Antibody Fv variants against a Campylobacter concisus colicin immunity domain-containing protein

The starting design is an antibody Fv that sits across a helical face and a neighboring loop of a colicin immunity domain-containing protein from Campylobacter concisus. All structures and outcomes here are computed, and none is confirmed by experiment.

Target sequence, possibly one domain of the protein: MSYNNFLELMNDFVNNKISADIYQTYFFKLLHDDNEFFDKYYDIMQDLFYDVEEYCSNKQLRNDGEIDEYELKNSTINTLKLIRIQE

Starting design: VH: EVQLVQSGAEVKKPGESLKISCKGSGYFFTIYWIGWVRQMPGKGLEWMGDINIHDSETTYSEKFKVQVTISADKSISTAYLQWSSLKASDTAMYYCARIRKSPQGGITMYMDYWGQGTLVTVSS VL: DIVMTQTPLSLSVTPGQPASISCRSSQSLVDSGGNNLLHWYLQKPGQSPQLLIYKASNRFSGVPDRFSGSGSGTDFTLKISRVEAEDVGVYYCSQTLEYPLTFGQGTKVEIK

Numbering is sequential along each chain and follows no antibody scheme. The heavy chain covers the helices. In CDR-H1, heavy-chain F28, I31 and Y32 lie on a largely hydrophobic patch formed by target F28, L31, H32, F38, F49 and Y50, while heavy-chain T30 and H54 meet target Y42. CDR-H3 follows an acidic stretch that includes target D43, D47 and E54. The light chain reaches the target loop at N63 and D64.

Trial 1 is heavy-chain P103Y in CDR-H3, where the proline rests against target D43 and Q46. The variant ranks about level with the start, which remains the running best. Tyrosine keeps the D43 contact and adds a backbone hydrogen bond to target D47, but leaves Q46, and light-chain R59 stops packing against target D64. The gains and losses may cancel.

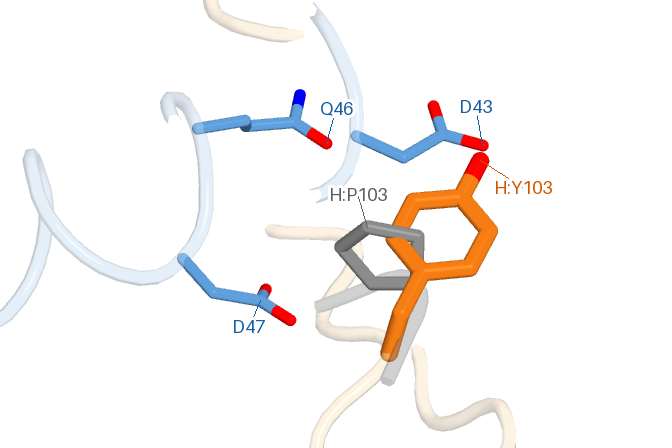
Heavy-chain P103Y beside target D43, Q46 and D47, with the old side chain in gray, the new one in orange and target residues in blue. Here and below, any dashes link polar atoms that lie close in one sampled model; a bond that most other predictions lack is treated as absent in the text.

Trial 2 makes the swap light-chain S57G in CDR-L2, at a serine that only grazes target D64. The ranking is essentially unchanged, and the swap is not kept. Glycine has no lasting contact with the target, which suggests that the serine side chain contributes little.

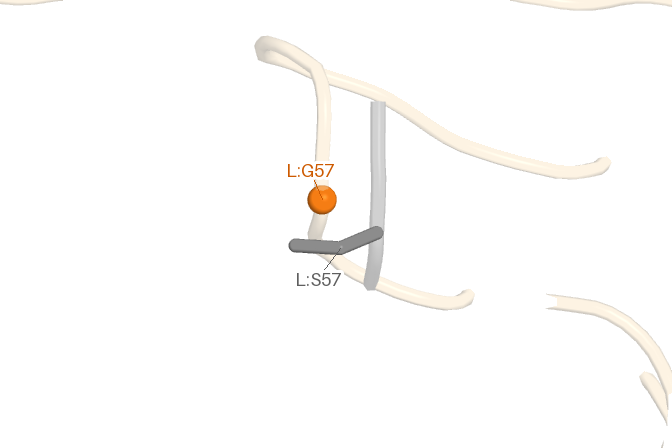
The site of light-chain S57G, with no target residue near enough to draw.

Trial 3 pairs heavy-chain F28L with light-chain Y54H. The CDR-H1 phenylalanine nestles among target F28, L31, H32 and F49, and the framework tyrosine hydrogen-bonds to the backbone of target D64. The pair is disfavored by the calculation and dropped. Its pose is too uncertain to assign contacts. Leucine may fill the aromatic patch less well, or histidine may fall short of the loop, but the effects cannot be separated.

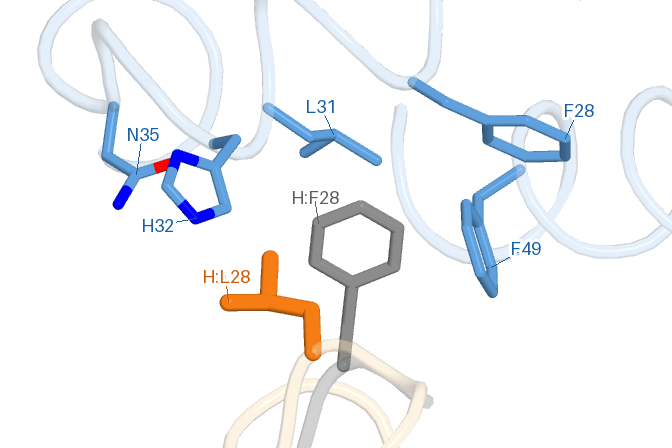
Heavy-chain F28L among target F28, L31, H32, N35 and F49.

Trial 4 is heavy-chain R100K in CDR-H3. The arginine lies against target Y50 and forms a salt bridge with target E54. This variant is a better predicted binder and becomes the running best. Lysine keeps both interactions, so the contacts do not explain the gain; its slimmer charged tip may simply fit more easily.

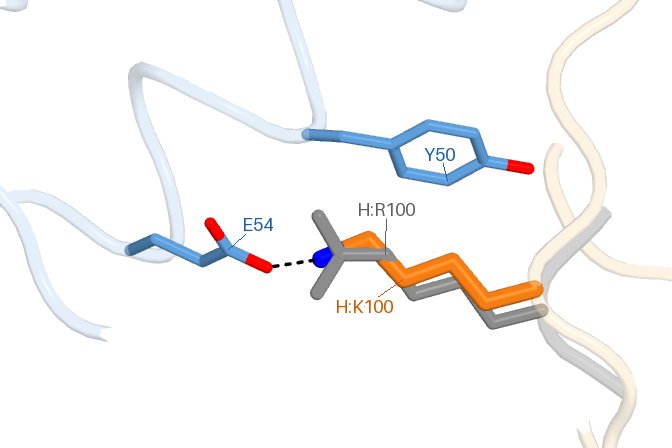
Heavy-chain R100K next to target Y50 and E54.

Trial 5 tries heavy-chain S102K, replacing a CDR-H3 serine that hydrogen-bonds to target D47. It scores on a par with the running best, and serine stays. Lysine stretches along target D47 and Y50 to form a salt bridge with target D51. These contacts may only repay the lost hydrogen bond and the cost of ordering a flexible side chain.

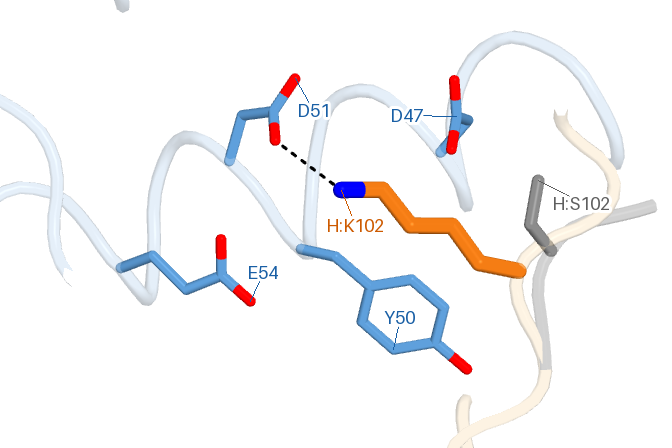
Heavy-chain S102K with target D47, Y50, D51 and E54.

Trial 6 combines heavy-chain H54V in CDR-H2 with light-chain S61N in CDR-L2. The histidine leans on target Y42, and the serine hydrogen-bonds to target N63. The variant ranks far lower than the running best and is set aside. It cannot be placed reliably on the target. Losing the histidine ring beside the tyrosine is one possible cause, though this trial isolates neither swap.

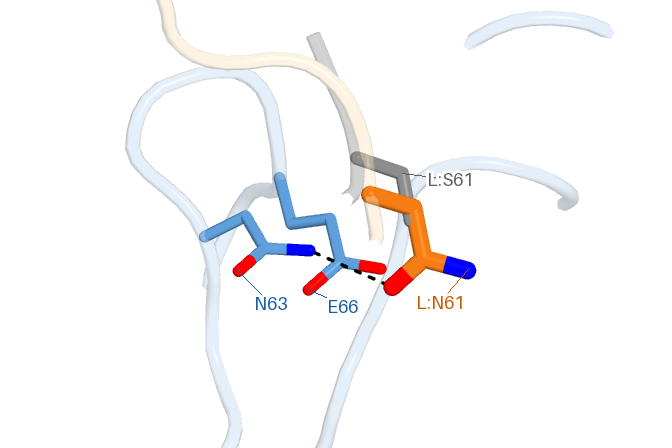
Light-chain S61N near target N63 and E66.

Trial 7 is heavy-chain P103H. In the running best, this proline touches target D43 and D47. The calculation shows no real preference, so proline is retained. Histidine contacts D43 and makes a backbone hydrogen bond to D47, as tyrosine does. Elsewhere, heavy-chain H54 gains contact with target D39 while light-chain R59 loses its packing against target D64, apparently an even exchange.

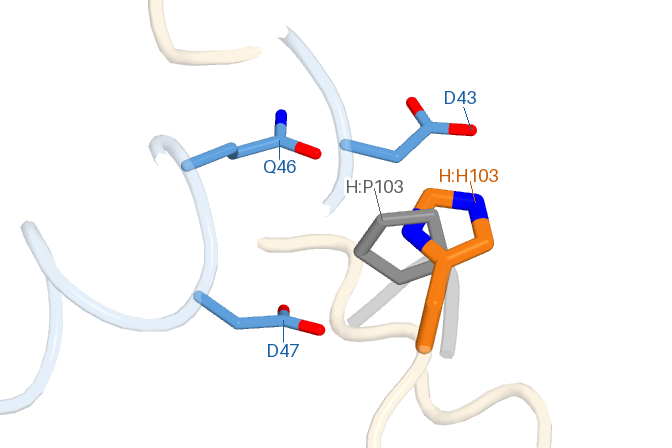
Heavy-chain P103H beside target D43, Q46 and D47.

Trial 8 joins heavy-chain K100R to light-chain R59D. The lysine contacts target Y50 and E54, while the CDR-L2 arginine lies against target D64 and forms a salt bridge with it. The result scores below the running best, and neither swap is kept. Heavy-chain R100 has the same partners as the lysine, but light-chain D59 puts a negative charge beside D64. Repulsion probably costs something, although trial 4 shows that arginine at heavy-chain 100 lowers the ranking by itself.

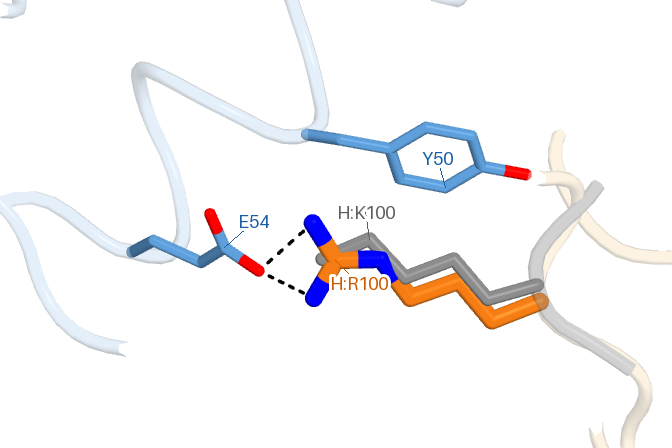
Heavy-chain K100R next to target Y50 and E54.

Trial 9 places heavy-chain Q104Y in CDR-H3, where glutamine sits against target D47. The variant is a far poorer predicted binder and is discarded. No dependable pose emerges, so the reason is uncertain. A rigid aromatic ring may be too bulky where this loop meets the helix.

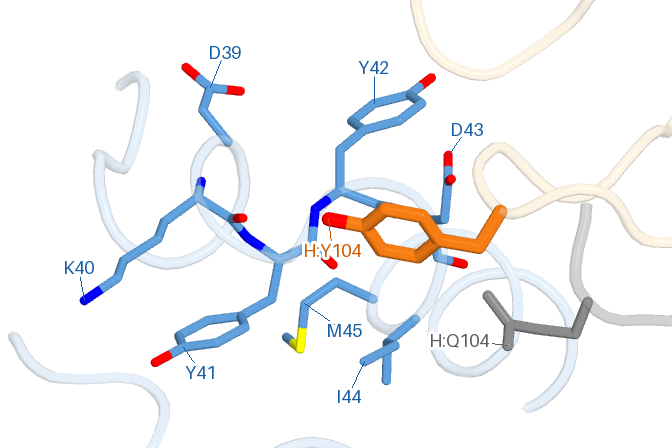
Heavy-chain Q104Y, laid onto the earlier design's pose, with target residues D39 through M45.

Trial 10 is heavy-chain H54I alone, at the histidine that rests on target Y42. It is strongly disfavored by the calculation, and histidine stays. The placement is too doubtful to read new contacts. A plausible inference is that a branched aliphatic side chain substitutes poorly for a flat, polar ring beside the tyrosine.

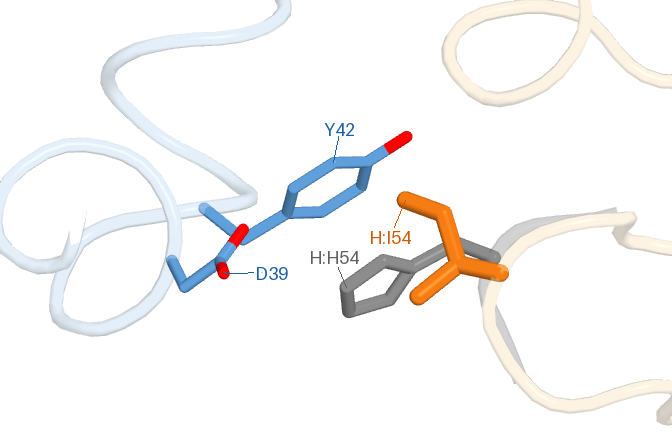
Heavy-chain H54I, overlaid on the earlier design's pose, near target D39 and Y42.

Trial 11 makes two swaps, heavy-chain K101I and light-chain Y54S. The CDR-H3 lysine hydrogen-bonds through its backbone to target Y50, and the framework tyrosine now only brushes target E54 and G65. The pair scores far below the running best and is dropped. The calculation settles on no trustworthy arrangement. Either swap might disturb the shape or support of the binding loops, but neither can be singled out.

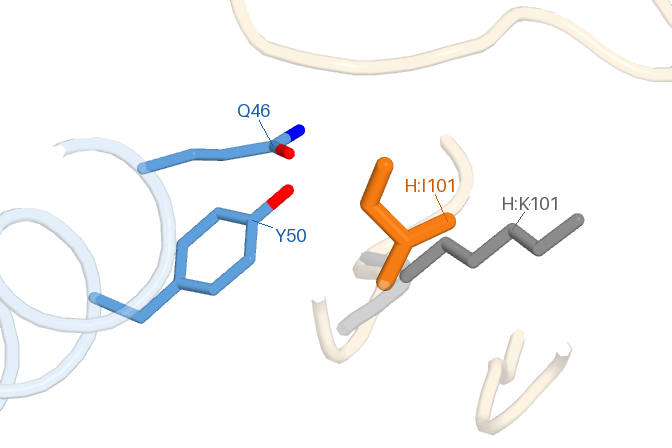
Heavy-chain K101I, laid onto the earlier design's pose, with target Q46 and Y50.

Trial 12 is heavy-chain S102R, at the serine that hydrogen-bonds to target D47. It ranks higher and joins heavy-chain K100 in the running best. Arginine lies along target Y50, hydrogen-bonds to the backbone of D47 and forms salt bridges with target D47, D51 and E54. Its broad guanidinium group can span several carboxylates, which may explain the difference from lysine in trial 5.

The neighbors shift too. Heavy-chain K100 gains a salt bridge with target E53, and light-chain N58 comes against target D64. Heavy-chain K101 loses its backbone bond to Y50, and heavy-chain Q104 and light-chain R59 lose their packing against D47 and D64, respectively.

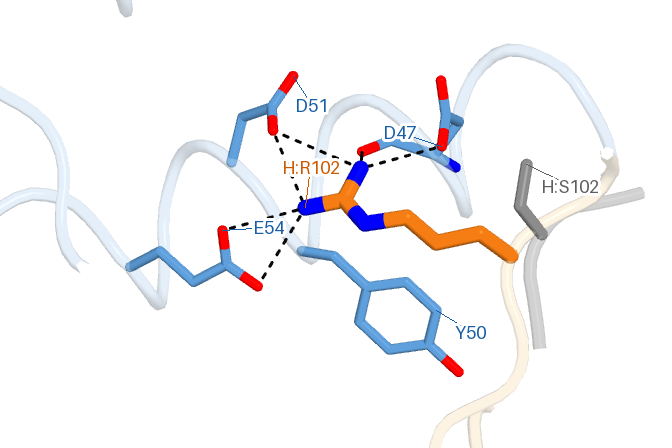
Heavy-chain S102R with target D47, Y50, D51 and E54.

Trial 13 tests light-chain S61T, where the serine now makes only glancing contact with target N63. The ranking holds about steady, and the running best is unchanged. Threonine meets N63 just as lightly, so its extra methyl group seems to find little to do at this edge of the interface.

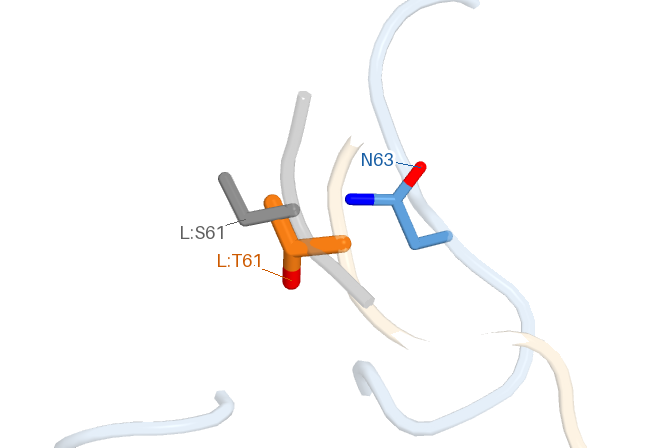
Light-chain S61T beside target N63.

Trial 14 is heavy-chain I31V in CDR-H1. Isoleucine fits among target L31, F38, F49 and Y50, with backbone hydrogen bonds to target Q46 and Y50. The two designs are comparable predicted binders, and isoleucine stays. Valine loses the packing against L31 and Y50 but keeps F38, F49 and both hydrogen bonds, which appear sufficient here.

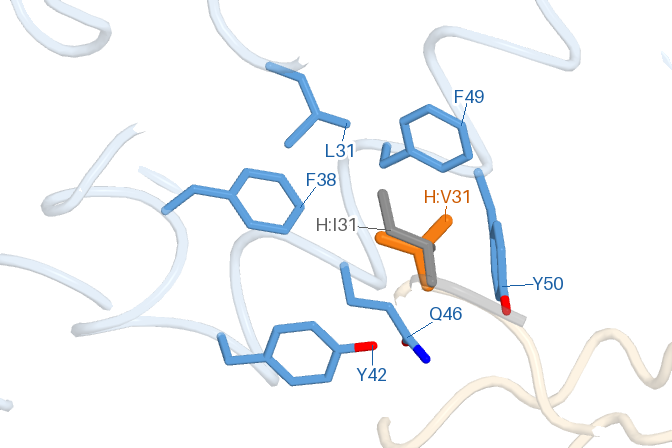
Heavy-chain I31V among target L31, F38, Y42, Q46, F49 and Y50.

Trial 15 takes heavy-chain H54V on its own, again replacing the histidine against target Y42. The variant is a poorer predicted binder than the running best and is not carried forward. Valine still touches Y42, so merely keeping the contact is not enough. Together with the isoleucine result, this suggests that the site prefers histidine's ring or polarity to a beta-branched hydrophobe.

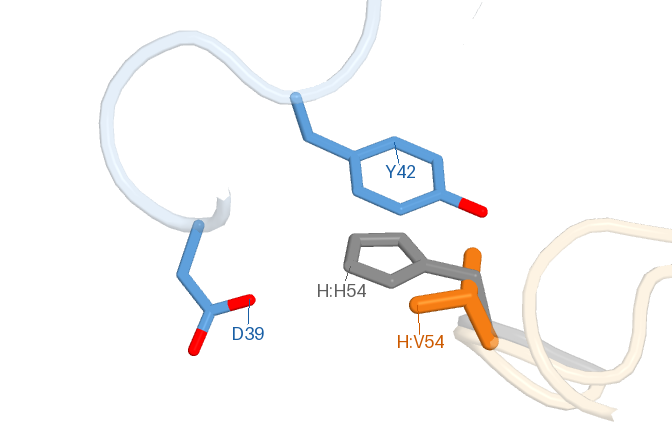
Heavy-chain H54V near target D39 and Y42.

Trial 16 combines heavy-chain P103I with light-chain N58I. The proline currently rests on target D47, and the CDR-L2 asparagine on target D64. The calculation favors the pair, and both swaps enter the running best. Heavy-chain I103 contacts target D43 and makes a backbone hydrogen bond to D47, while light-chain I58 stays against D64.

Nearby, heavy-chain I31 trades its backbone bond to target Q46 for packing, and heavy-chain K101 gains a backbone bond to Q46. Heavy-chain R102 now lies against D47 without its hydrogen bond or salt bridge there. Replacing proline frees a backbone NH, but tyrosine and histidine make the same kind of bond to D47 without a gain. That bond alone is therefore an unlikely explanation, and the credit belongs to the pair.

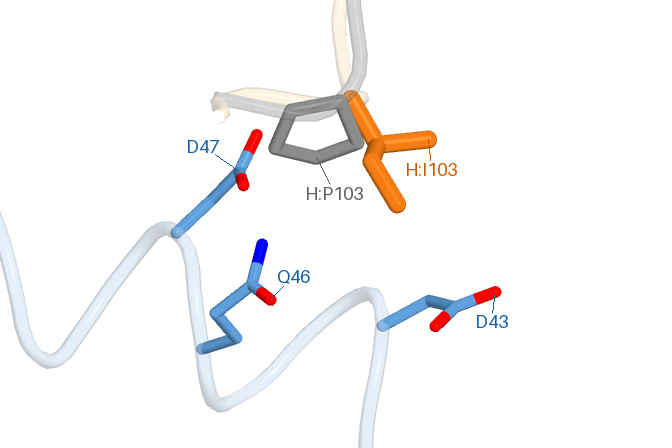
Heavy-chain P103I beside target D43, Q46 and D47.

Trial 17 makes heavy-chain K100M and R102K together. Both old residues lie against target Y50. K100 forms salt bridges with target E53 and E54, while R102 touches target D47 and pairs with target D51 and E54. The variant ranks far lower and is set aside. The new side chains preserve that packing, but of their salt bridges only the one to D51 survives. Heavy-chain I31 also returns from packing to backbone bonding with target Q46, and heavy-chain K101 loses its bond there. Leaving the glutamates without these partners probably drives the drop, though each swap's share is unknown.

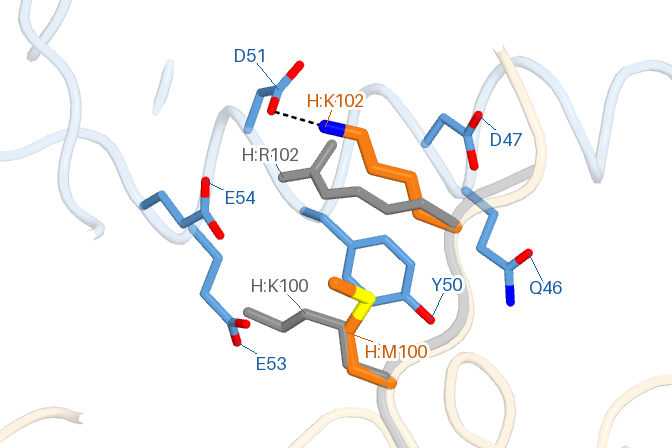
Heavy-chain K100M and R102K with target Q46, D47, Y50, D51, E53 and E54.

Trial 18 is heavy-chain N52K in CDR-H2, at an asparagine with no persistent target contact. It scores about the same as the running best and is not adopted. Lysine reaches target Y42 and forms a salt bridge with target D43. The cost of desolvating and ordering it may offset these additions.

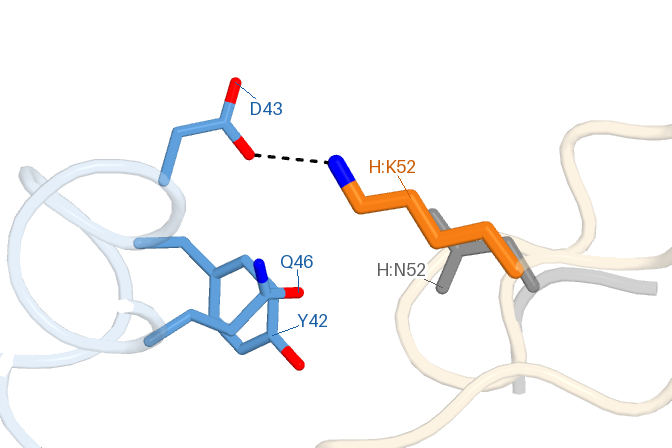
Heavy-chain N52K near target Y42, D43 and Q46.

The overall best is the design from trial 16, carrying heavy-chain R100K, S102R and P103I and light-chain N58I. It ranks far higher than the start, and its interface is predicted with confidence.

Final design: VH: EVQLVQSGAEVKKPGESLKISCKGSGYFFTIYWIGWVRQMPGKGLEWMGDINIHDSETTYSEKFKVQVTISADKSISTAYLQWSSLKASDTAMYYCARIKKRIQGGITMYMDYWGQGTLVTVSS VL: DIVMTQTPLSLSVTPGQPASISCRSSQSLVDSGGNNLLHWYLQKPGQSPQLLIYKASIRFSGVPDRFSGSGSGTDFTLKISRVEAEDVGVYYCSQTLEYPLTFGQGTKVEIK

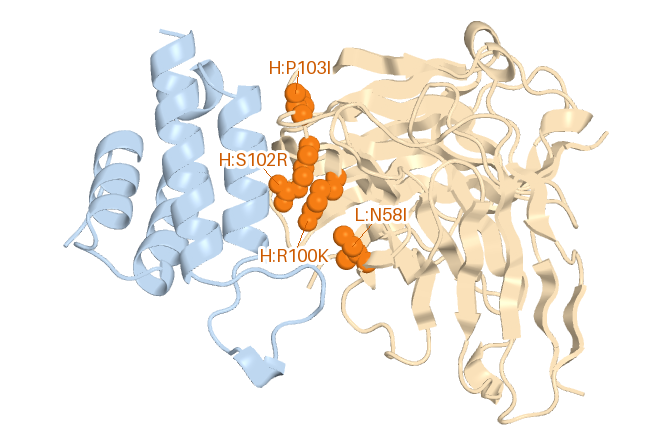
The whole final complex, with the target in pale blue, the binder in pale orange and side chains that differ from the start as orange spheres.

Against this target, the predictions favor well-placed positive charge in CDR-H3: lysine at heavy-chain 100 and arginine at 102, lying on target Y50 and pairing with target D51, E53 and E54. They also favor isoleucines at heavy-chain 103 and light-chain 58, taken together. Heavy-chain F28, I31 and Y32 cover the hydrophobic patch, with valine tolerated at 31. Histidine is preferred at heavy-chain 54 beside target Y42, and light-chain R59 supplies a positive partner for target D64. Light-chain 57 tolerates glycine, and 61 tolerates threonine.

The predictions disfavor beta-branched hydrophobes at heavy-chain 54 and tyrosine in place of heavy-chain Q104. Paired swaps suggest, less firmly, avoiding the loss of the salt bridges to the target glutamates or an acid beside target D64, and treating heavy-chain F28, heavy-chain K101 and light-chain Y54 with caution. An added salt bridge does not by itself improve predicted binding, as lysine at heavy-chain 52 or 102 shows.